Client: My target is a Cro/CI family transcriptional regulator from Burkholderiaceae: MVTRQQDEHEHLVRAIGKAIARRRKALGLTQEQLSEAAGLAQASLSHIERGVTSPSLERLAQLAGILECRLSDFLGETGTGPADRATRIHQKLSGLSAVQQDALERLMDEAIALAMNARPTAKRRLRKQNP

The starting design is an 82-residue minibinder: SEEARIELFRGIARGLIRLKERLGRELDLTEDEIAELLREVEEAFEEEKEDIGNIGDFLEFFVDTVVDHLHRVAARRAAENN

Computed backbone of the complex, before any changes:
């Protein structure tokens, strides 16, 4: 019920954070070094990497640039096919104008934000205190 | 559950539809072209909803659909200018 949708939401947030941490470590960067380059507090980066905070698509794109990888490397890495999802998304975006790419990145940010800010049905309970 | 997942992504698609004024401005589309895009997104979602298992699948689906629409709009505008 509500718990399963919440678990899927939390899994997504953790998966994105793990992808960021993995790439950062592959480049030999500390959280301090990456957060400074990104203009983030180190605690904020730690929360993102641990899946406590959901980064915006704009923030993901910024981190991808600093980490010298593509935005899709954080979203599509599943091992599901011979040409990975990251490559397919990158190819489609690179064929668009810069204005169109920016617009699609913002739309993807809105989609990710909607997915990560979706509230479980139990949140609609107003008060949990006993009567 | 599969139904909860589908409703989540349907909700996301509908949330993006509510941004139609922003979509028109950011993608340089007319109101008719936005209506076409949103209808195409809804139709494509109903065809692919059971294959969208995570946010990455949804983003790929969404990008494919929007990019295909942008190409069709560009081709139509080029034909109209001749």
């Amino acid at each position: 019920m509500v718990t399963r949708q919440q678990d899927e939401h939390e899994h997504l947030v953790r998966a994105i954070g793990k992808a960021i941490a993995r790439r950062r470590k592959a480049l030999g960067l500390t959280q301090e070094q990456l957060s400074e380059a990104a203009g983030l507090a180190q605690a904020s980066l730690s929360h993102i990497e641990r899946g406590v905070t959901s980064p915006s698509l704009e923030r993901l794109a910024q981190l991808a640039g600093i980490l010298e990888c593509r935005l899709s490397d954080f979203l599509g890495e599943t091992g599901t096919g011979p040409a990975d999802r990251a490559t397919r998304i990158h190819q489609k975006l690179s064929g668009l104008s810069a204005v169109q790419q920016d617009a699609l990145e913002r739309l993807m940010d809105e989609a990710i934000a909607l997915a990560m800010n979706a509230r479980p049905t139990a949140k609609r309970r107003l008060r949990k205190q006993n009567p | 559950s599969e139904e909860a997942r589908i409703e989540l992504f349907r909700g996301i698609a509908r949330g993006l539809i509510r941004l139609k004024e922003r979509l028109g401005r950011e993608l340089d589309l007319t109101e008719d072209e936005i209506a076409e895009l949103l209808r195409e997104v809804e139709e494509a979602f109903e065809e692919e909803k059971e294959d969208i298992g995570n946010i990455g699948d949804f983003l790929e689906f969404f990008v494919d659909t929007v990019v295909d629409h942008l190409h069709r709009v560009a081709a139509r505008r080029a034909a109209e200018n001749n």

How does it sit on the target?

Consultant: Its first and third helices lie against a mostly helical stretch of the target. Binder residues including I12, L16, L59 and V63 cover a hydrophobic surface around target M108, A111 and L114. Binder D57, E60 and D64 form salt bridges with target R85, R88 and K92, while binder R22 and E26 pair with target E110 and R106. All structures and binding outcomes here are computed predictions, not measurements.

Client: What happens to binding when the binder carries R5K+D57Q?

Consultant: Binding is predicted to deteriorate. Binder R5 has no consistent target contact, whereas D57, in helix 3, pairs with target R85. The variant cannot be placed reliably on the target. Losing that charge pair is a plausible cause, but the mutations are not separated.

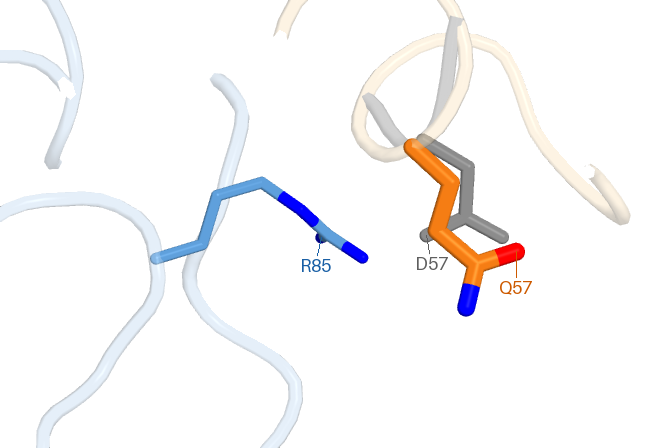
Binder D57Q on the earlier pose, with the old side chain gray, the new one orange and target R85 blue. Dashes in these pictures mark polar contacts in a single prediction; some don't hold up in repeat predictions, and the text doesn't count them.

Client: Does V63S impair binding?

Consultant: Yes, predicted binding is impaired. Binder V63, in helix 3, rests against target K92 and M108, and with serine the pose becomes uncertain. A small polar side chain probably covers that surface poorly.

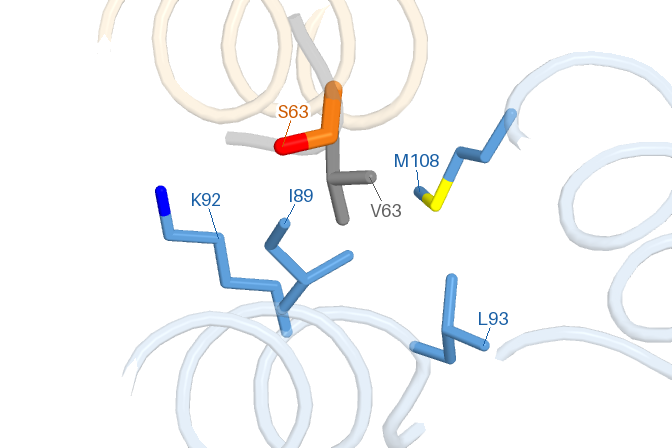
Binder V63S with target I89, K92, L93 and M108.

Client: I'm thinking about E60Y. Is it worth it?

Consultant: Probably not; binding is predicted to fall. Binder E60, in helix 3, touches target I89 and forms salt bridges with R85 and R88. Tyrosine gives no dependable pose, plausibly because the arginines lose their negative partner.

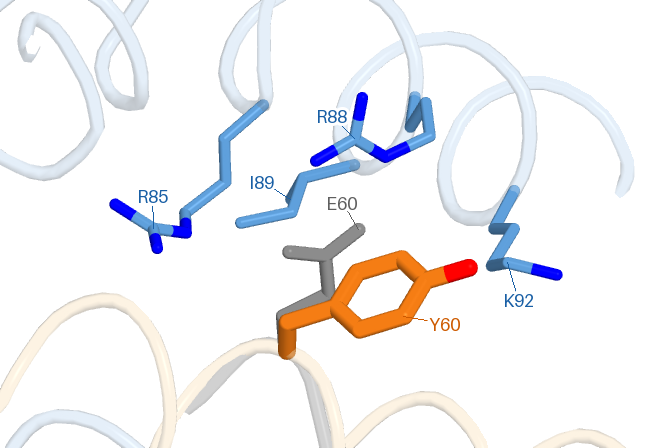
Binder E60Y on the earlier pose, with target R85, R88, I89 and K92.

Client: Can you tell me whether S1D improves affinity?

Consultant: No, predicted affinity is steady. Binder S1, at the chain's tip, only grazes target R4 and E8, and aspartate makes no lasting contact. Elsewhere, binder V63 gains target I89 and binder R22 loses its bridge to target E110. The starting design remains the best design so far.

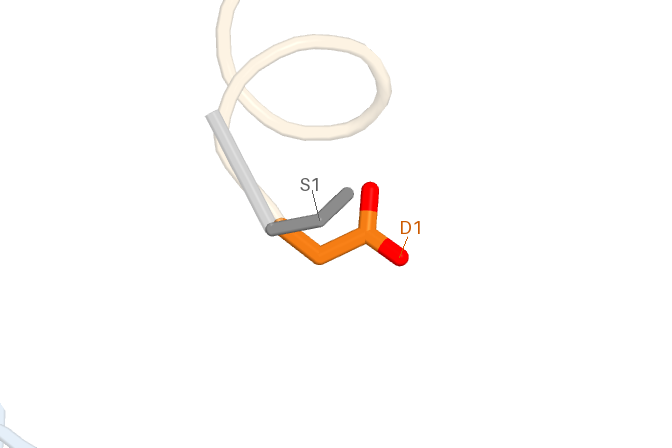
Binder S1D, with the old binder laid onto the new pose and no target residue near enough to draw.

Client: What does L16F do to binding?

Consultant: Modelled binding deteriorates. Binder L16, in helix 1, nestles against target E110, A111 and L114. With phenylalanine, no clear arrangement emerges. It is still hydrophobic, so size or shape is the likely difficulty.

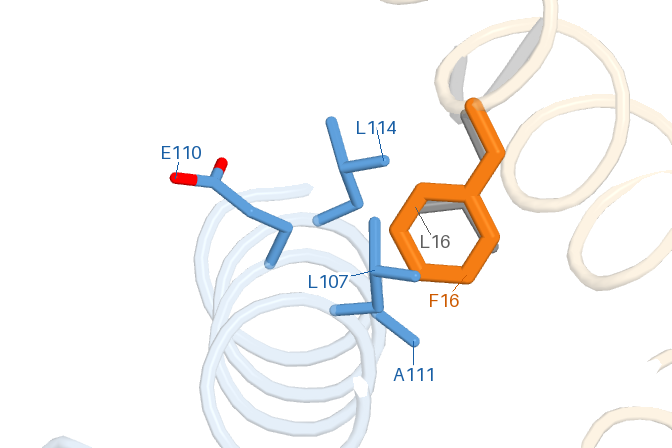
Binder L16F on the earlier pose, with target L107, E110, A111 and L114.

Client: Is binding impaired by E60R?

Consultant: Yes, it is expected to suffer. A positive side chain replaces the glutamate bridging target R85 and R88, and the binder's placement becomes doubtful. Repulsion may contribute, but neutral tyrosine also fares worse, so losing the acid is the simpler shared explanation.

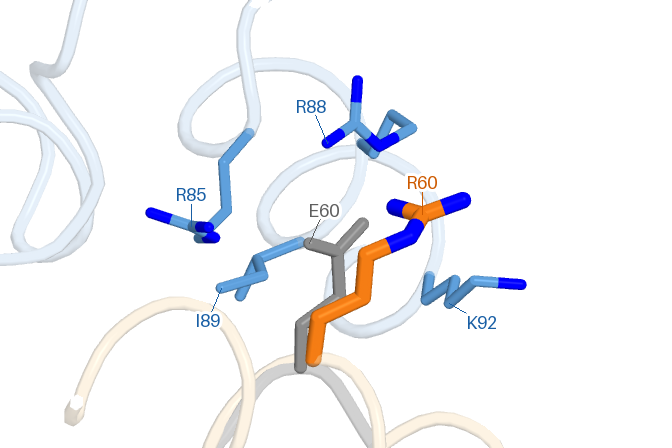
Binder E60R on the earlier pose, with target R85, R88, I89 and K92.

Client: Would S1W+L59V be worthwhile?

Consultant: Probably not; a fall in binding is predicted. Binder S1 is peripheral, while L59, in helix 3, reaches target L75, M108 and I112. The variant has no trustworthy pose. Valine may be too short to span those residues, though the tryptophan could also be responsible.

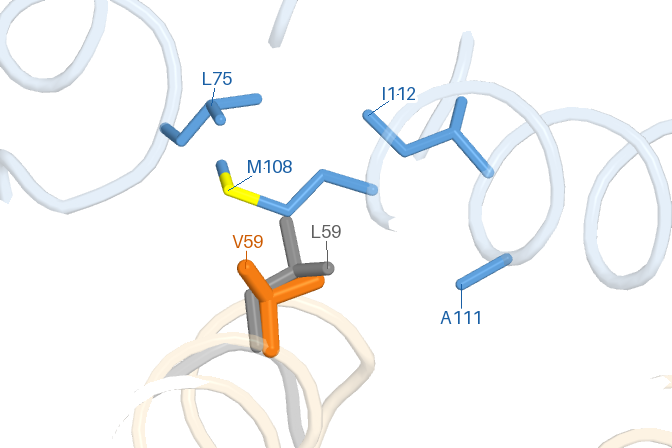
Binder L59V on the earlier pose, with target L75, M108, A111 and I112.

Client: Does L23I improve affinity?

Consultant: No, computed affinity holds steady. Either side chain at this helix 1 position meets target L107, suggesting some tolerance of shape. Binder L27 picks up target Q100 without evident benefit, and the mutation is not kept.

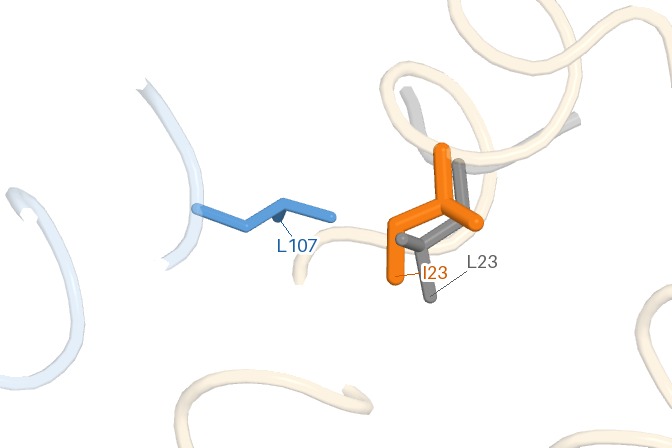
Binder L23I with target L107.

Client: What happens with I55W?

Consultant: Binding is expected to weaken. Binder I55, in helix 3, only brushes target A111, I112 and A115. Tryptophan leaves the complex poorly defined, perhaps because the gap cannot hold so large a ring.

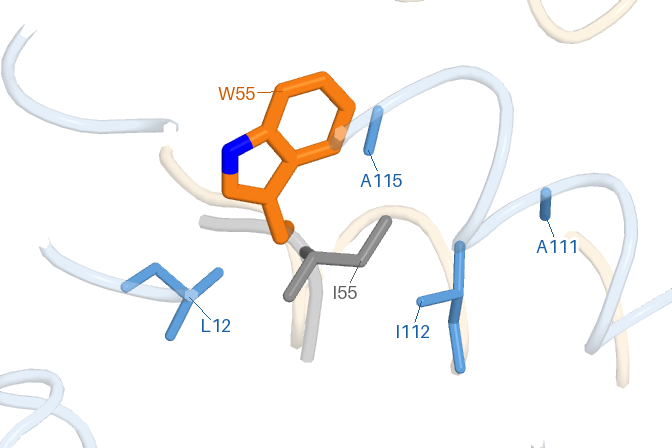
Binder I55W with target L12, A111, I112 and A115.

Client: Does R22K impair binding?

Consultant: No, predicted binding is left intact. This helix 1 position loses its salt bridge to target E110, and the lysine sits near the similarly charged target R106, while binder L27 gains target Q100. The bridge therefore seems dispensable. The starting design is still the best design so far.

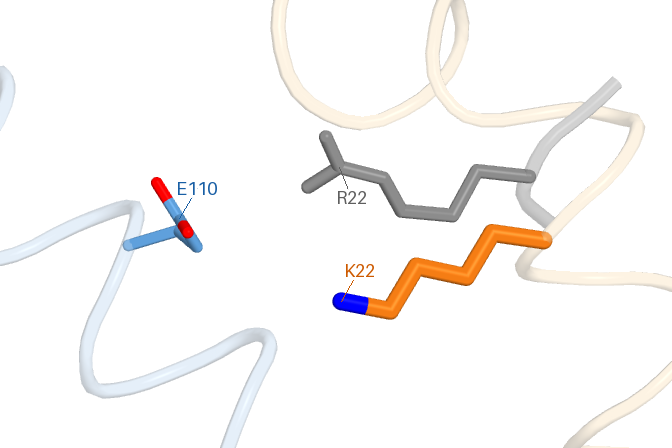
Binder R22K with target E110.

Client: I'm considering D64N. Worth it?

Consultant: Probably, yes; a gain in binding is predicted. Binder D64, in helix 3, both touches target K92 and forms a salt bridge with it; asparagine keeps only the touch. Binder L27, I55 and V63 gain contact with target Q100, A115 and I89, respectively. The binder may settle more closely overall, though the local contacts do not explain why. This becomes the best design so far, and D64N is carried forward.

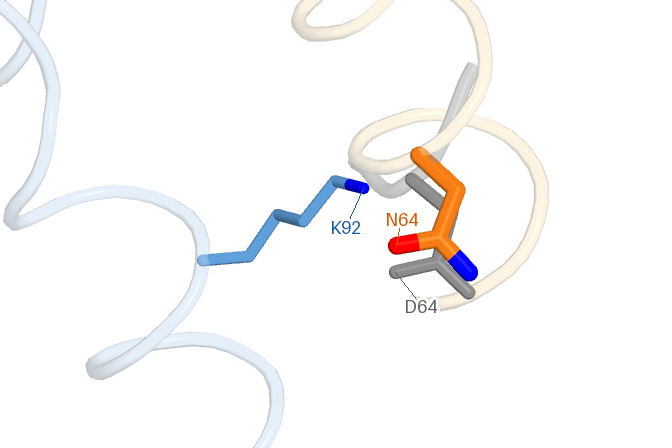
Binder D64N with target K92.

Client: On that background, does V63K improve affinity?

Consultant: No, predicted affinity drops sharply. Binder V63 now sits among target I89, K92, L93 and M108, and lysine yields no convincing pose. Together with the serine result, this suggests the site needs a nonpolar side chain.

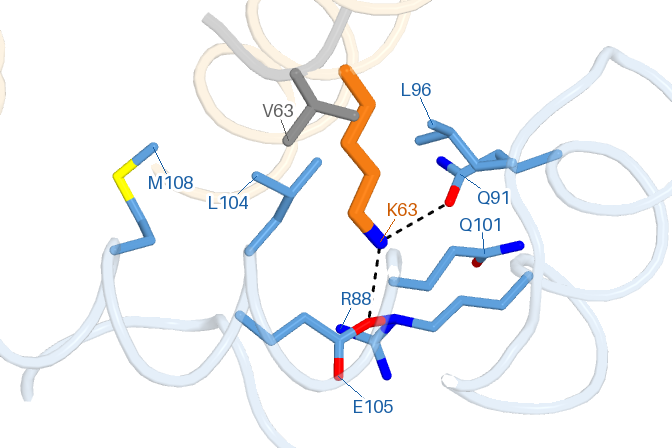
Binder V63K with target residues including R88, L96, L104 and M108.

Client: What becomes of binding with L70W?

Consultant: It is predicted to deteriorate greatly. In the best design so far, binder L70, in helix 3, leans on L96 in a target loop. With tryptophan the placement is unreliable, possibly because the ring crowds that loop.

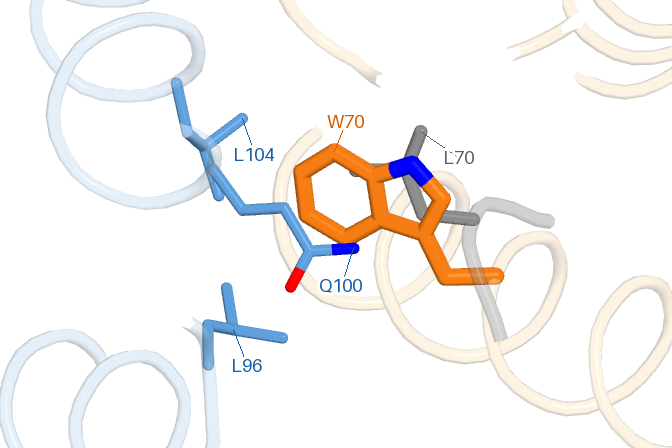
Binder L70W with target L96, Q100 and L104.

Client: Does F58V+E60A impair binding?

Consultant: Yes, modelled binding is severely impaired. In helix 3, the binder gives up both the ring against target A111 and the acid bridging target R85 and R88, and no firm pose remains. The other E60 variants make the acid a suspect, but the share due to F58V is unknown.

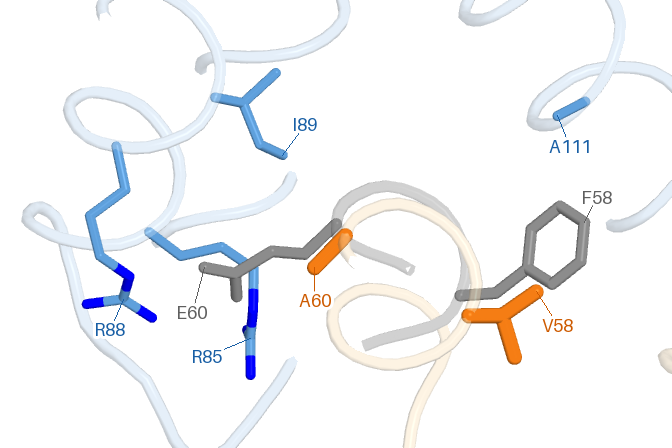
Binder F58V+E60A on the earlier pose, with target R85, R88, I89 and A111.

Client: How about L8F+K20I? Is that worth making?

Consultant: Probably, yes; binding is predicted to rise. Both lie in helix 1. Binder L8 hardly reaches target A118, whereas phenylalanine lies against A115 and A118. Binder K20 has no regular partner, whereas isoleucine meets target L107, as binder L19 now does too. Binder V63 loses target L93. Wider hydrophobic coverage probably helps, though neither mutation can be credited alone. Both join D64N in the best design so far.

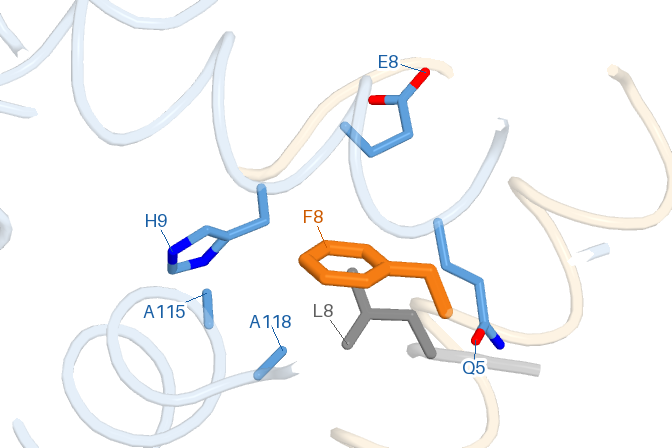
Binder L8F with target Q5, E8, H9, A115 and A118.

Client: Can you say whether F62L improves affinity?

Consultant: Yes, predicted affinity improves. Leucine keeps this helix 3 position's contact with target L107. Binder L16, L27 and V63 gain target L107, V99 and L93, respectively. Meanwhile, binder L23 loses target R106, binder L70 loses target L96, and binder L27 loses a backbone hydrogen bond to target Q100. The smaller side chain may let the helices seat better, though these mixed changes leave the cause open. F62L is kept.

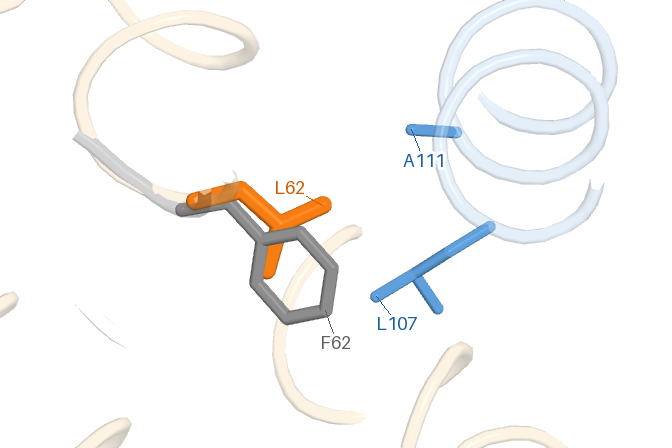
Binder F62L with target L107 and A111, the old binder laid onto the new pose.

Client: Which design is best overall?

Consultant: The one carrying L8F+K20I+F62L+D64N. Its predicted binding is far better than the starting design's, and its interface is modelled with confidence.

Its sequence is: SEEARIEFFRGIARGLIRLIERLGRELDLTEDEIAELLREVEEAFEEEKEDIGNIGDFLEFLVNTVVDHLHRVAARRAAENN

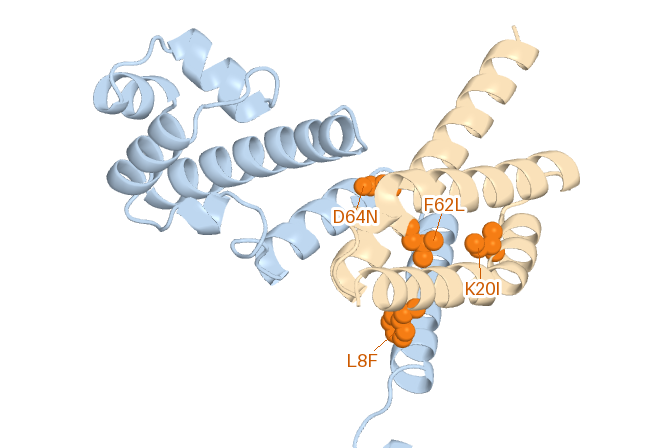
The whole final complex, with the target pale blue, the binder pale orange and side chains that differ from the start as orange spheres.

Client: What does this target want from a binder?

Consultant: The predictions favor a broad hydrophobic face built from two helices. On binder helix 1, F8 and I12 cover the area around target A115, while L16, L19, I20 and L23 converge on target L107. On binder helix 3, L62 also meets target L107, and L59, V63, V66 and V67 cover the surface running from target K92 to I112. Position 63 appears to need a nonpolar side chain, and leucine is preferred to phenylalanine at both 16 and 62.

They also favor an acid at binder position 60, facing target R88, and less certainly at 57, facing target R85. Not every salt bridge matters, however: binder R22's is expendable, and neutral asparagine is preferred at 64, with binder D68 pairing with target K92 in the final design.

On these predictions, avoid polar or charged side chains at binder position 63, removal of the acid at 60, and bulky aromatics at 16, 55 and 70. Shrinking 58 or 59 to valine is also suspect, though each appears only alongside another mutation.